The target is a DUF6894 domain-containing protein from Georhizobium profundi.

Target sequence: MSIPMPRYFFDVIDAAGVHRDQEGQLFPTAQAADDEALIALLDIAREDMPKRRGGSLRIDVRNDQDNSIARKFLEVHQDVIEG

Starting nanobody (both chains are numbered sequentially): QVQLVESGGGLVQAGDSLRLSCAASGRTVTSQIDGWFRQALGKEREFVAVIFSAGDTTYYTDSVKGRFTISRDNAKNTVYLQMNSLKPEDTAVYYCARWSITSSSSGETSGPKYYWGQGTQVTVSS

Here is the predicted structure of the unmutated complex.
């Protein structure tokens, strides 16, 4: 009997609000889903935060029972330093 | 906006090999997951293989382990499925899929994006 791949959901929370994942994606383990969430967080931050000169970004990983199993959070602040 | 186009399907005999290709167009990001799914006549679409962002780690459904290999060439924006030792049970339409999480600043809403190809038929005769 094969081992089924569980489904995980990735909600993105940024300055525009909460963007809930309604489709989800199969992962062999929660750790695999957690690893992908971190990579995605860093990719989004690299693209977005230079344009906004900082900000906050969170990805919540949920399992198929709608339980949050991991959260990845990044916050970048910019202080103006006068010379 | 990603478009996926599969190719390489066909009619073969049991024991043969085929290599499927999935050419992607549009935006590429580091955090992308590519996979292959298949749907046999009268059955639900099922997972076949996936390649993740982290370390290009791969996973396969049990029935294809040791026979199928997923790979990708990021320079060509193409994903492959090498199918060896094909069996009649492998007969299906094969779909490639891409999943990524994108930001709102890309001109799209933030969040996960799921893209599917149109499929390519693989038929394995005994």
């Amino acid at each position: 009997m094969s081992i089924p791949m569980p489904r995980y959901f990735f909600d993105v929370i940024d300055a525009a609000g909460v963007h809930r994942d309604q489709e989800g994606q199969l992962f062999p383990t929660a750790q695999a889903a957690d690893d992908e969430a971190l990579i995605a967080l860093l990719d989004i931050a690299r693209e977005d935060m230079p344009k906004r000169r900082g900000g906050s970004l969170r990805i919540d990983v949920r399992n198929d029972q709608d339980n949050s199993i991991a959260r990845k959070f990044l916050e970048v602040h910019q202080d103006v330093i006068e010379g | 906006q990603v478009q996926l186009v599969e190719s390489g399907g066909g009619l073969v005999q049991a024991g043969d090999s085929l290599r499927l290709s999935c050419a992607a167009s549009g935006r590429t990001v580091t955090s992308q997951i590519d996979g292959w799914f298949r749907q046999a006549l009268g059955k639900e679409r099922e997972f076949v293989a996936v390649i993740f962002s982290a370390g290009d780690t791969t996973y396969y459904t049990d029935s294809v382990k040791g026979r199928f290999t997923i790979s990708r060439d990021n320079a060509k924006n193409t994903v492959y499925l090498q199918m060896n030792s094909l069996k009649p049970e492998d007969t299906a339409v094969y779909y490639c899929a891409r999943w990524s999480i994108t930001s709102s600043s890309s001109g799209e809403t933030s969040g996960p994006k799921y893209y599917w190809g149109q499929g390519t038929q693989v038929t394995v005769s005994s």

All structures, and all verdicts on whether a replacement strengthens, weakens or maintains binding, are computed rather than measured.

## Variant 1

The replacement p.Arg27Thr (CDR1) removes a salt bridge to target Glu47, while p.Ser103Tyr (CDR3) alters a serine that touches target Ile44 and hydrogen-bonds to Asp48. The variant is a poorer predicted binder, so the starting design remains the incumbent. No reliable pose emerges, and the loss cannot be assigned to either replacement.

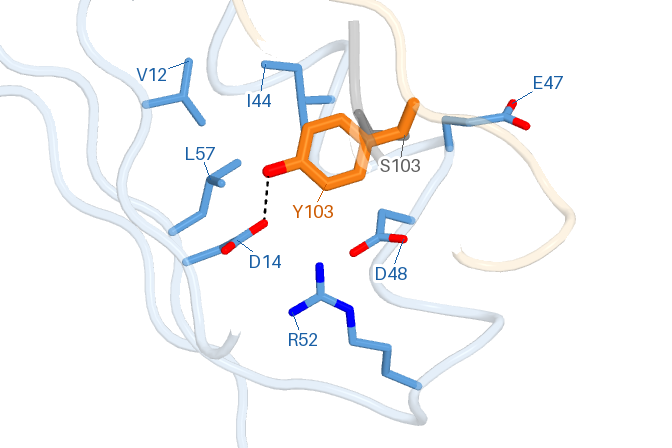
Binder p.Ser103Tyr near target Ile44, Glu47 and Asp48, with the old side chain gray, the new one orange and target residues blue. In every panel, a dashed line is a polar contact in that particular model; only those that persist from model to model count as bonds in the text.

## Variant 2

In CDR1, p.Ser31His changes a residue that lies against target Ile39, Ala40 and Asp43 and hydrogen-bonds to the last. It is predicted to be harmless but is not adopted. Histidine reproduces these contacts, suggesting room for a larger polar group, although binder Ser103 leaves target Ile44.

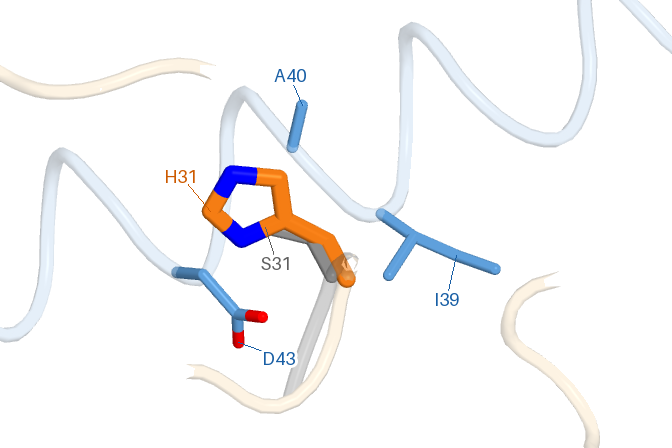
Binder p.Ser31His with target Ile39, Ala40 and Asp43.

## Variant 3

CDR3 Ser110, which hydrogen-bonds to target Asp14 and touches His19, undergoes p.Ser110Thr. Predicted binding is essentially unchanged, and serine stays. Threonine keeps His19 and trades the hydrogen bond for contact with target Val12, perhaps an even exchange.

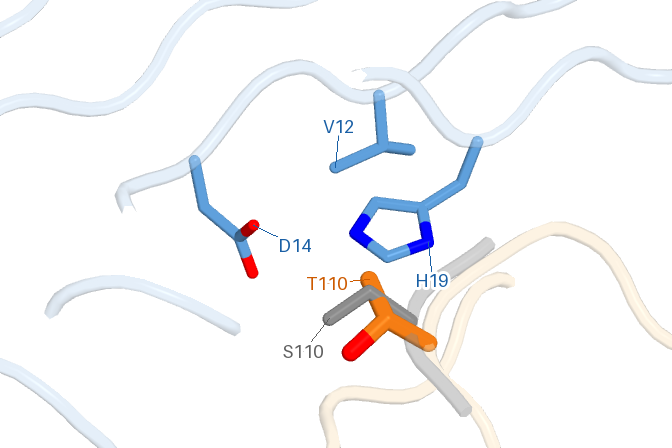
Binder p.Ser110Thr with target Val12, Asp14 and His19.

## Variant 4

The CDR1 replacements p.Thr30Ser and p.Ser31Thr affect two hydrogen-bond partners of target Asp43, the second also touching Ile39 and Ala40. The pair is level with the incumbent by the score and is set aside. Binder Ser30 only grazes Asp43, whereas Thr31 retains its hydrogen bonds and Ala40. Binder Arg27 loses its salt bridge, which thus appears dispensable.

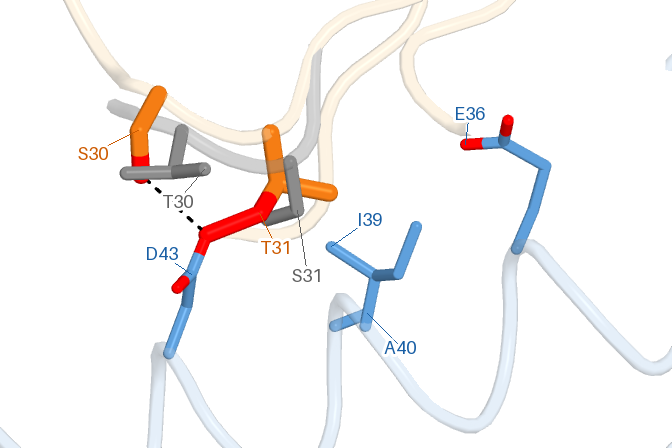
Binder p.Thr30Ser and p.Ser31Thr with target Ile39, Ala40 and Asp43.

## Variant 5

In CDR2, p.Ala54Arg alters a residue whose backbone hydrogen-bonds to target Glu36. The prediction is neutral, so alanine remains. Arginine loses that bond and forms no salt bridge, but its contact with target Ile39 and a new bond from binder Ser110 to target His19 may compensate.

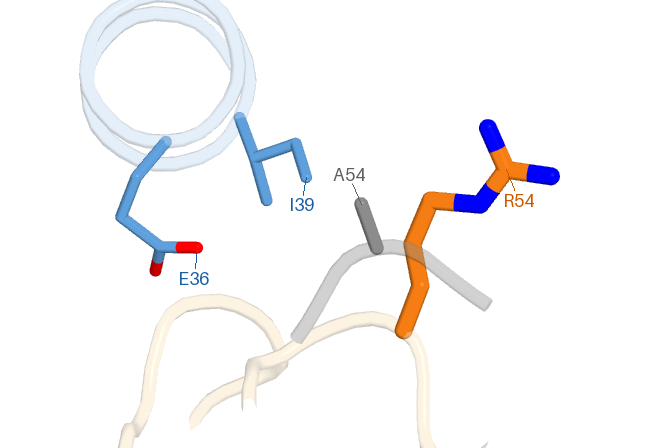
Binder p.Ala54Arg with target Glu36 and Ile39.

## Variant 6

This variant combines p.Ile33Tyr, at a CDR1 residue touching target Phe27 and Glu36, with p.Ser106Thr, at a CDR3 residue lacking stable contact. It is predicted to preserve binding and is not retained. Binder Tyr33 meets target Gln25 and Phe27 and hydrogen-bonds to the Leu26 backbone, while Thr106 stays unengaged. Lost contacts at binder Arg27, Thr30 and Ser31 may offset the gains.

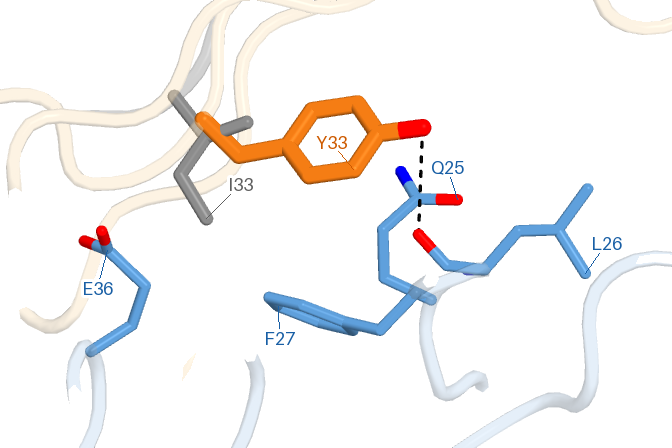
Binder p.Ile33Tyr with target Gln25, Leu26, Phe27 and Glu36.

## Variant 7

CDR3 Ser105 hydrogen-bonds to target Asp48 and touches Lys51. With p.Ser105His, the design is an equivalent predicted binder, and the incumbent stands. Histidine contacts target Glu47 and hydrogen-bonds to Lys51, apparently swapping one polar partner for another.

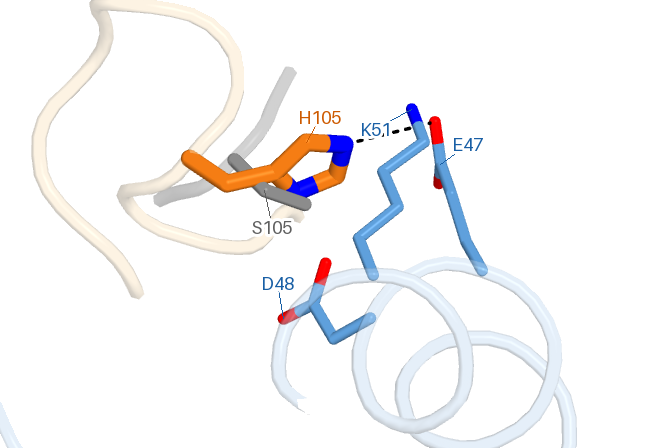
Binder p.Ser105His with target Glu47, Asp48 and Lys51.

## Variant 8

The same serine, beside target Asp48 and Lys51, undergoes p.Ser105Gln. Predicted binding holds steady, and serine is kept. Glutamine makes only marginal contact with Asp48, implying that this position contributes little.

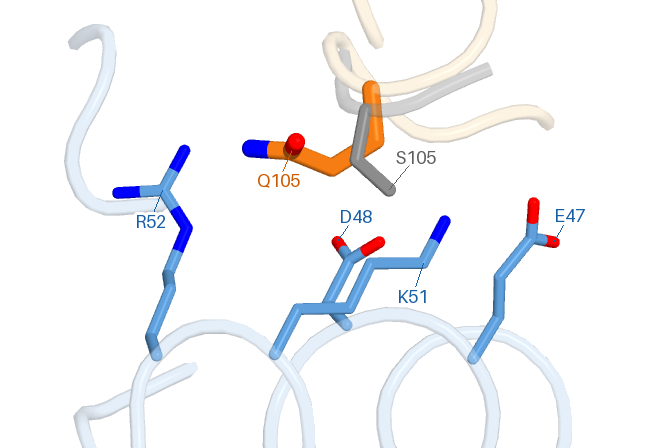
Binder p.Ser105Gln with target Glu47, Asp48, Lys51 and Arg52.

## Variant 9

The replacement p.Phe52Tyr adds a hydroxyl to a CDR2 ring resting against target Phe27, Pro28 and Glu36. It is predicted to improve binding, and the variant becomes the incumbent. Tyrosine keeps Phe27 and Pro28 and hydrogen-bonds to the target Leu26 backbone. The gain probably comes from adding a polar anchor while preserving nonpolar packing.

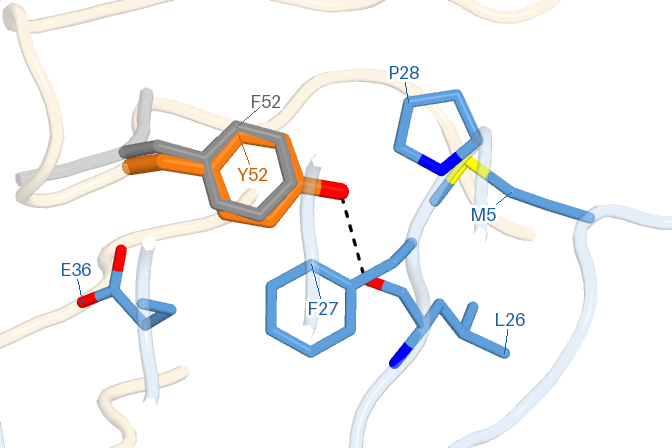
Binder p.Phe52Tyr with target Leu26, Phe27, Pro28 and Glu36.

## Variant 10

Next, p.Tyr52Gly removes the CDR2 side chain that engages target Leu26, Phe27 and Pro28. The result is inferior by the score, so tyrosine stays. Glycine merely brushes target Glu36, and several CDR1 contacts disappear. New contacts elsewhere apparently cannot replace the ring.

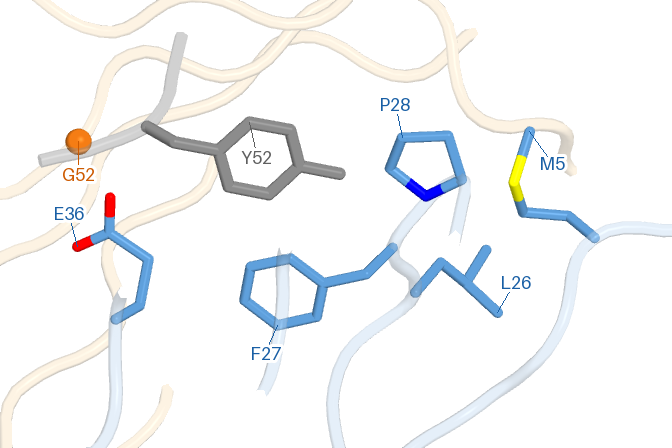
Binder p.Tyr52Gly with target Leu26, Phe27, Pro28 and Glu36.

## Variant 11

Here p.Ser53Lys changes a CDR2 residue that hydrogen-bonds to target Glu36 and touches Ile39, and p.Tyr114Ser changes a CDR3 residue spanning target Asp21, Glu23 and Gly24. Together they are predicted to be harmless, and neither is carried forward. Binder Lys53 keeps the backbone bond to Glu36 and gains a salt bridge to target Asp43. Ser114 holds only Glu23, and CDR1 loses contacts, so gains and losses may cancel.

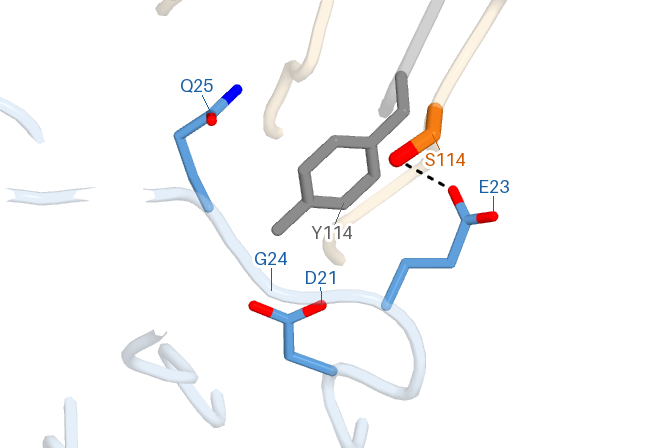
Binder p.Tyr114Ser with target Asp21, Glu23, Gly24 and Gln25.

## Variant 12

In CDR1, p.Ser31Gln alters the contact with target Ile39, Ala40 and Asp43, and p.Ile33Tyr the contact with Phe27 and Glu36. The combination is predicted to impair binding and is dropped. Binder Gln31 finds no stable partner. Tyr33 hydrogen-bonds to the target Leu26 backbone, while binder Tyr52 loses that bond. Because Tyr33 was tolerated alongside Phe52, the cause may be Gln31, competition between the tyrosines, or both.

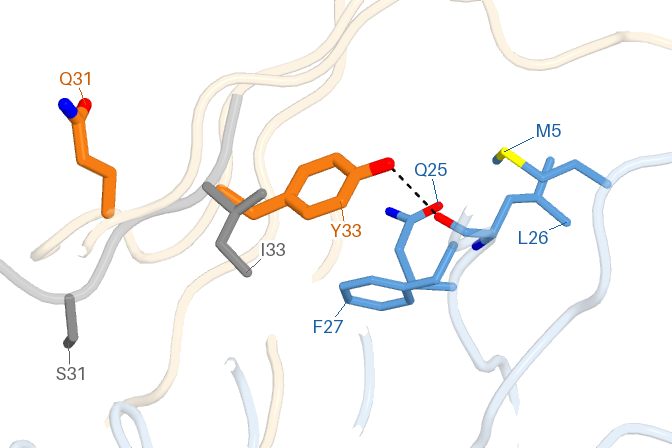
Binder p.Ser31Gln and p.Ile33Tyr with target Gln25, Leu26 and Phe27, the old binder being overlaid on the new pose.

## Variant 13

The replacement p.Ala54Gly trims the CDR2 residue whose backbone bonds to target Glu36. This yields a poorer predicted binder, leaving the incumbent in place. Both Gly54 and binder Ser53 lose their backbone bonds to Glu36. Arginine gave up the bond at position 54 without penalty, so glycine's flexibility may be unsettling the wider loop.

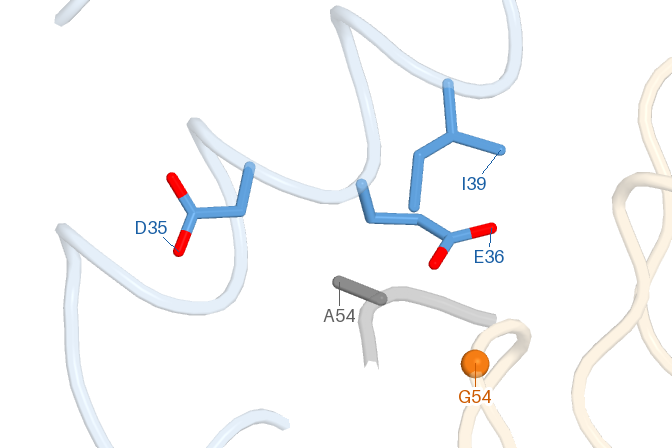
Binder p.Ala54Gly with target Asp35, Glu36 and Ile39.

## Variant 14

CDR3 Tyr114, which touches target Glu23 and hydrogen-bonds to Asp21 and the Gly24 backbone, undergoes p.Tyr114His. The score is comparable, and tyrosine remains. Histidine keeps the Gly24 bond and bonds to Glu23 instead of Asp21, suggesting that this acidic loop accepts various polar partners.

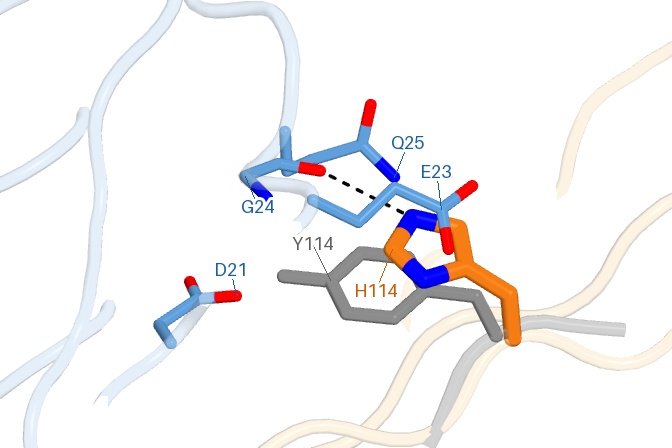
Binder p.Tyr114His with target Asp21, Glu23, Gly24 and Gln25.

## Variant 15

In CDR3, p.Ile101Leu changes a residue touching target Ala40 and Ile44, and p.Pro112Phe one touching Phe10 and Asp21. The variant is superior by the score and becomes the incumbent. Binder Leu101 keeps Ile44, while Phe112 reaches Ala40 and Ile44. Binder Thr109 gains target Val12 and a hydrogen bond to Asp14, though binder Tyr114 releases Asp21 and Gly24. Fuller coverage of the nonpolar surface plausibly explains the gain, but neither replacement is tested alone.

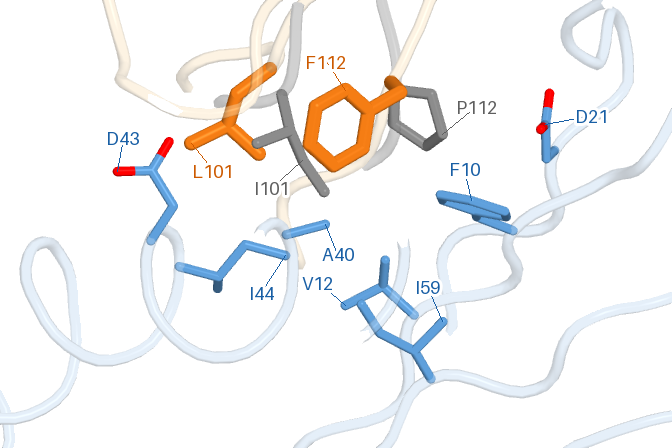
Binder p.Ile101Leu and p.Pro112Phe with target Phe10, Asp21, Ala40 and Ile44.

## Variant 16

The replacement p.Val29Arg changes a CDR1 residue in only faint contact with target Asp43. It is predicted to be helpful and is adopted. Arginine lies along target Asp43 and Glu47 and forms a salt bridge with Asp43, although binder Ser31 loses one hydrogen bond there. A long, positive side chain probably complements this acidic helix face better than valine.

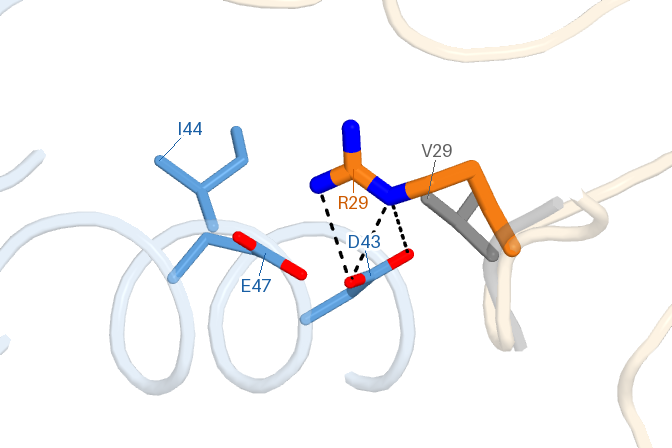
Binder p.Val29Arg with target Asp43, Ile44 and Glu47.

## Resulting design and target preferences

The best design carries p.Val29Arg, p.Phe52Tyr, p.Ile101Leu and p.Pro112Phe. It is a far better predicted binder than the starting nanobody, and its interface is modelled with confidence.

Final sequence: QVQLVESGGGLVQAGDSLRLSCAASGRTRTSQIDGWFRQALGKEREFVAVIYSAGDTTYYTDSVKGRFTISRDNAKNTVYLQMNSLKPEDTAVYYCARWSLTSSSSGETSGFKYYWGQGTQVTVSS

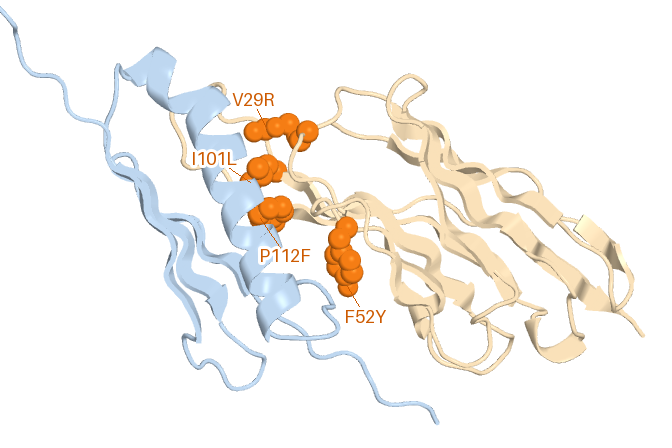
The final complex, with the target pale blue, the binder pale orange and side chains differing from the start shown as orange spheres.

The predictions favor tyrosine at binder position 52, covering target Phe27 and Pro28 while bonding to the Leu26 backbone, and arginine at 29, facing target Asp43 and Glu47. They also favor hydrophobic CDR3 side chains over target Phe10, Ala40 and Ile44, supplied by the Leu101 and Phe112 pair alongside the untested Trp99. Binder Ser31 and Ser53 provide hydrogen bonds to target Asp43 and Glu36, respectively.

Binder positions 105, 110 and 114 tolerate the polar alternatives tried, without predicted gain. The predictions disfavor glycine at 52 or 54, Thr27 combined with Tyr103, and Gln31 combined with Tyr33 when Tyr52 is present.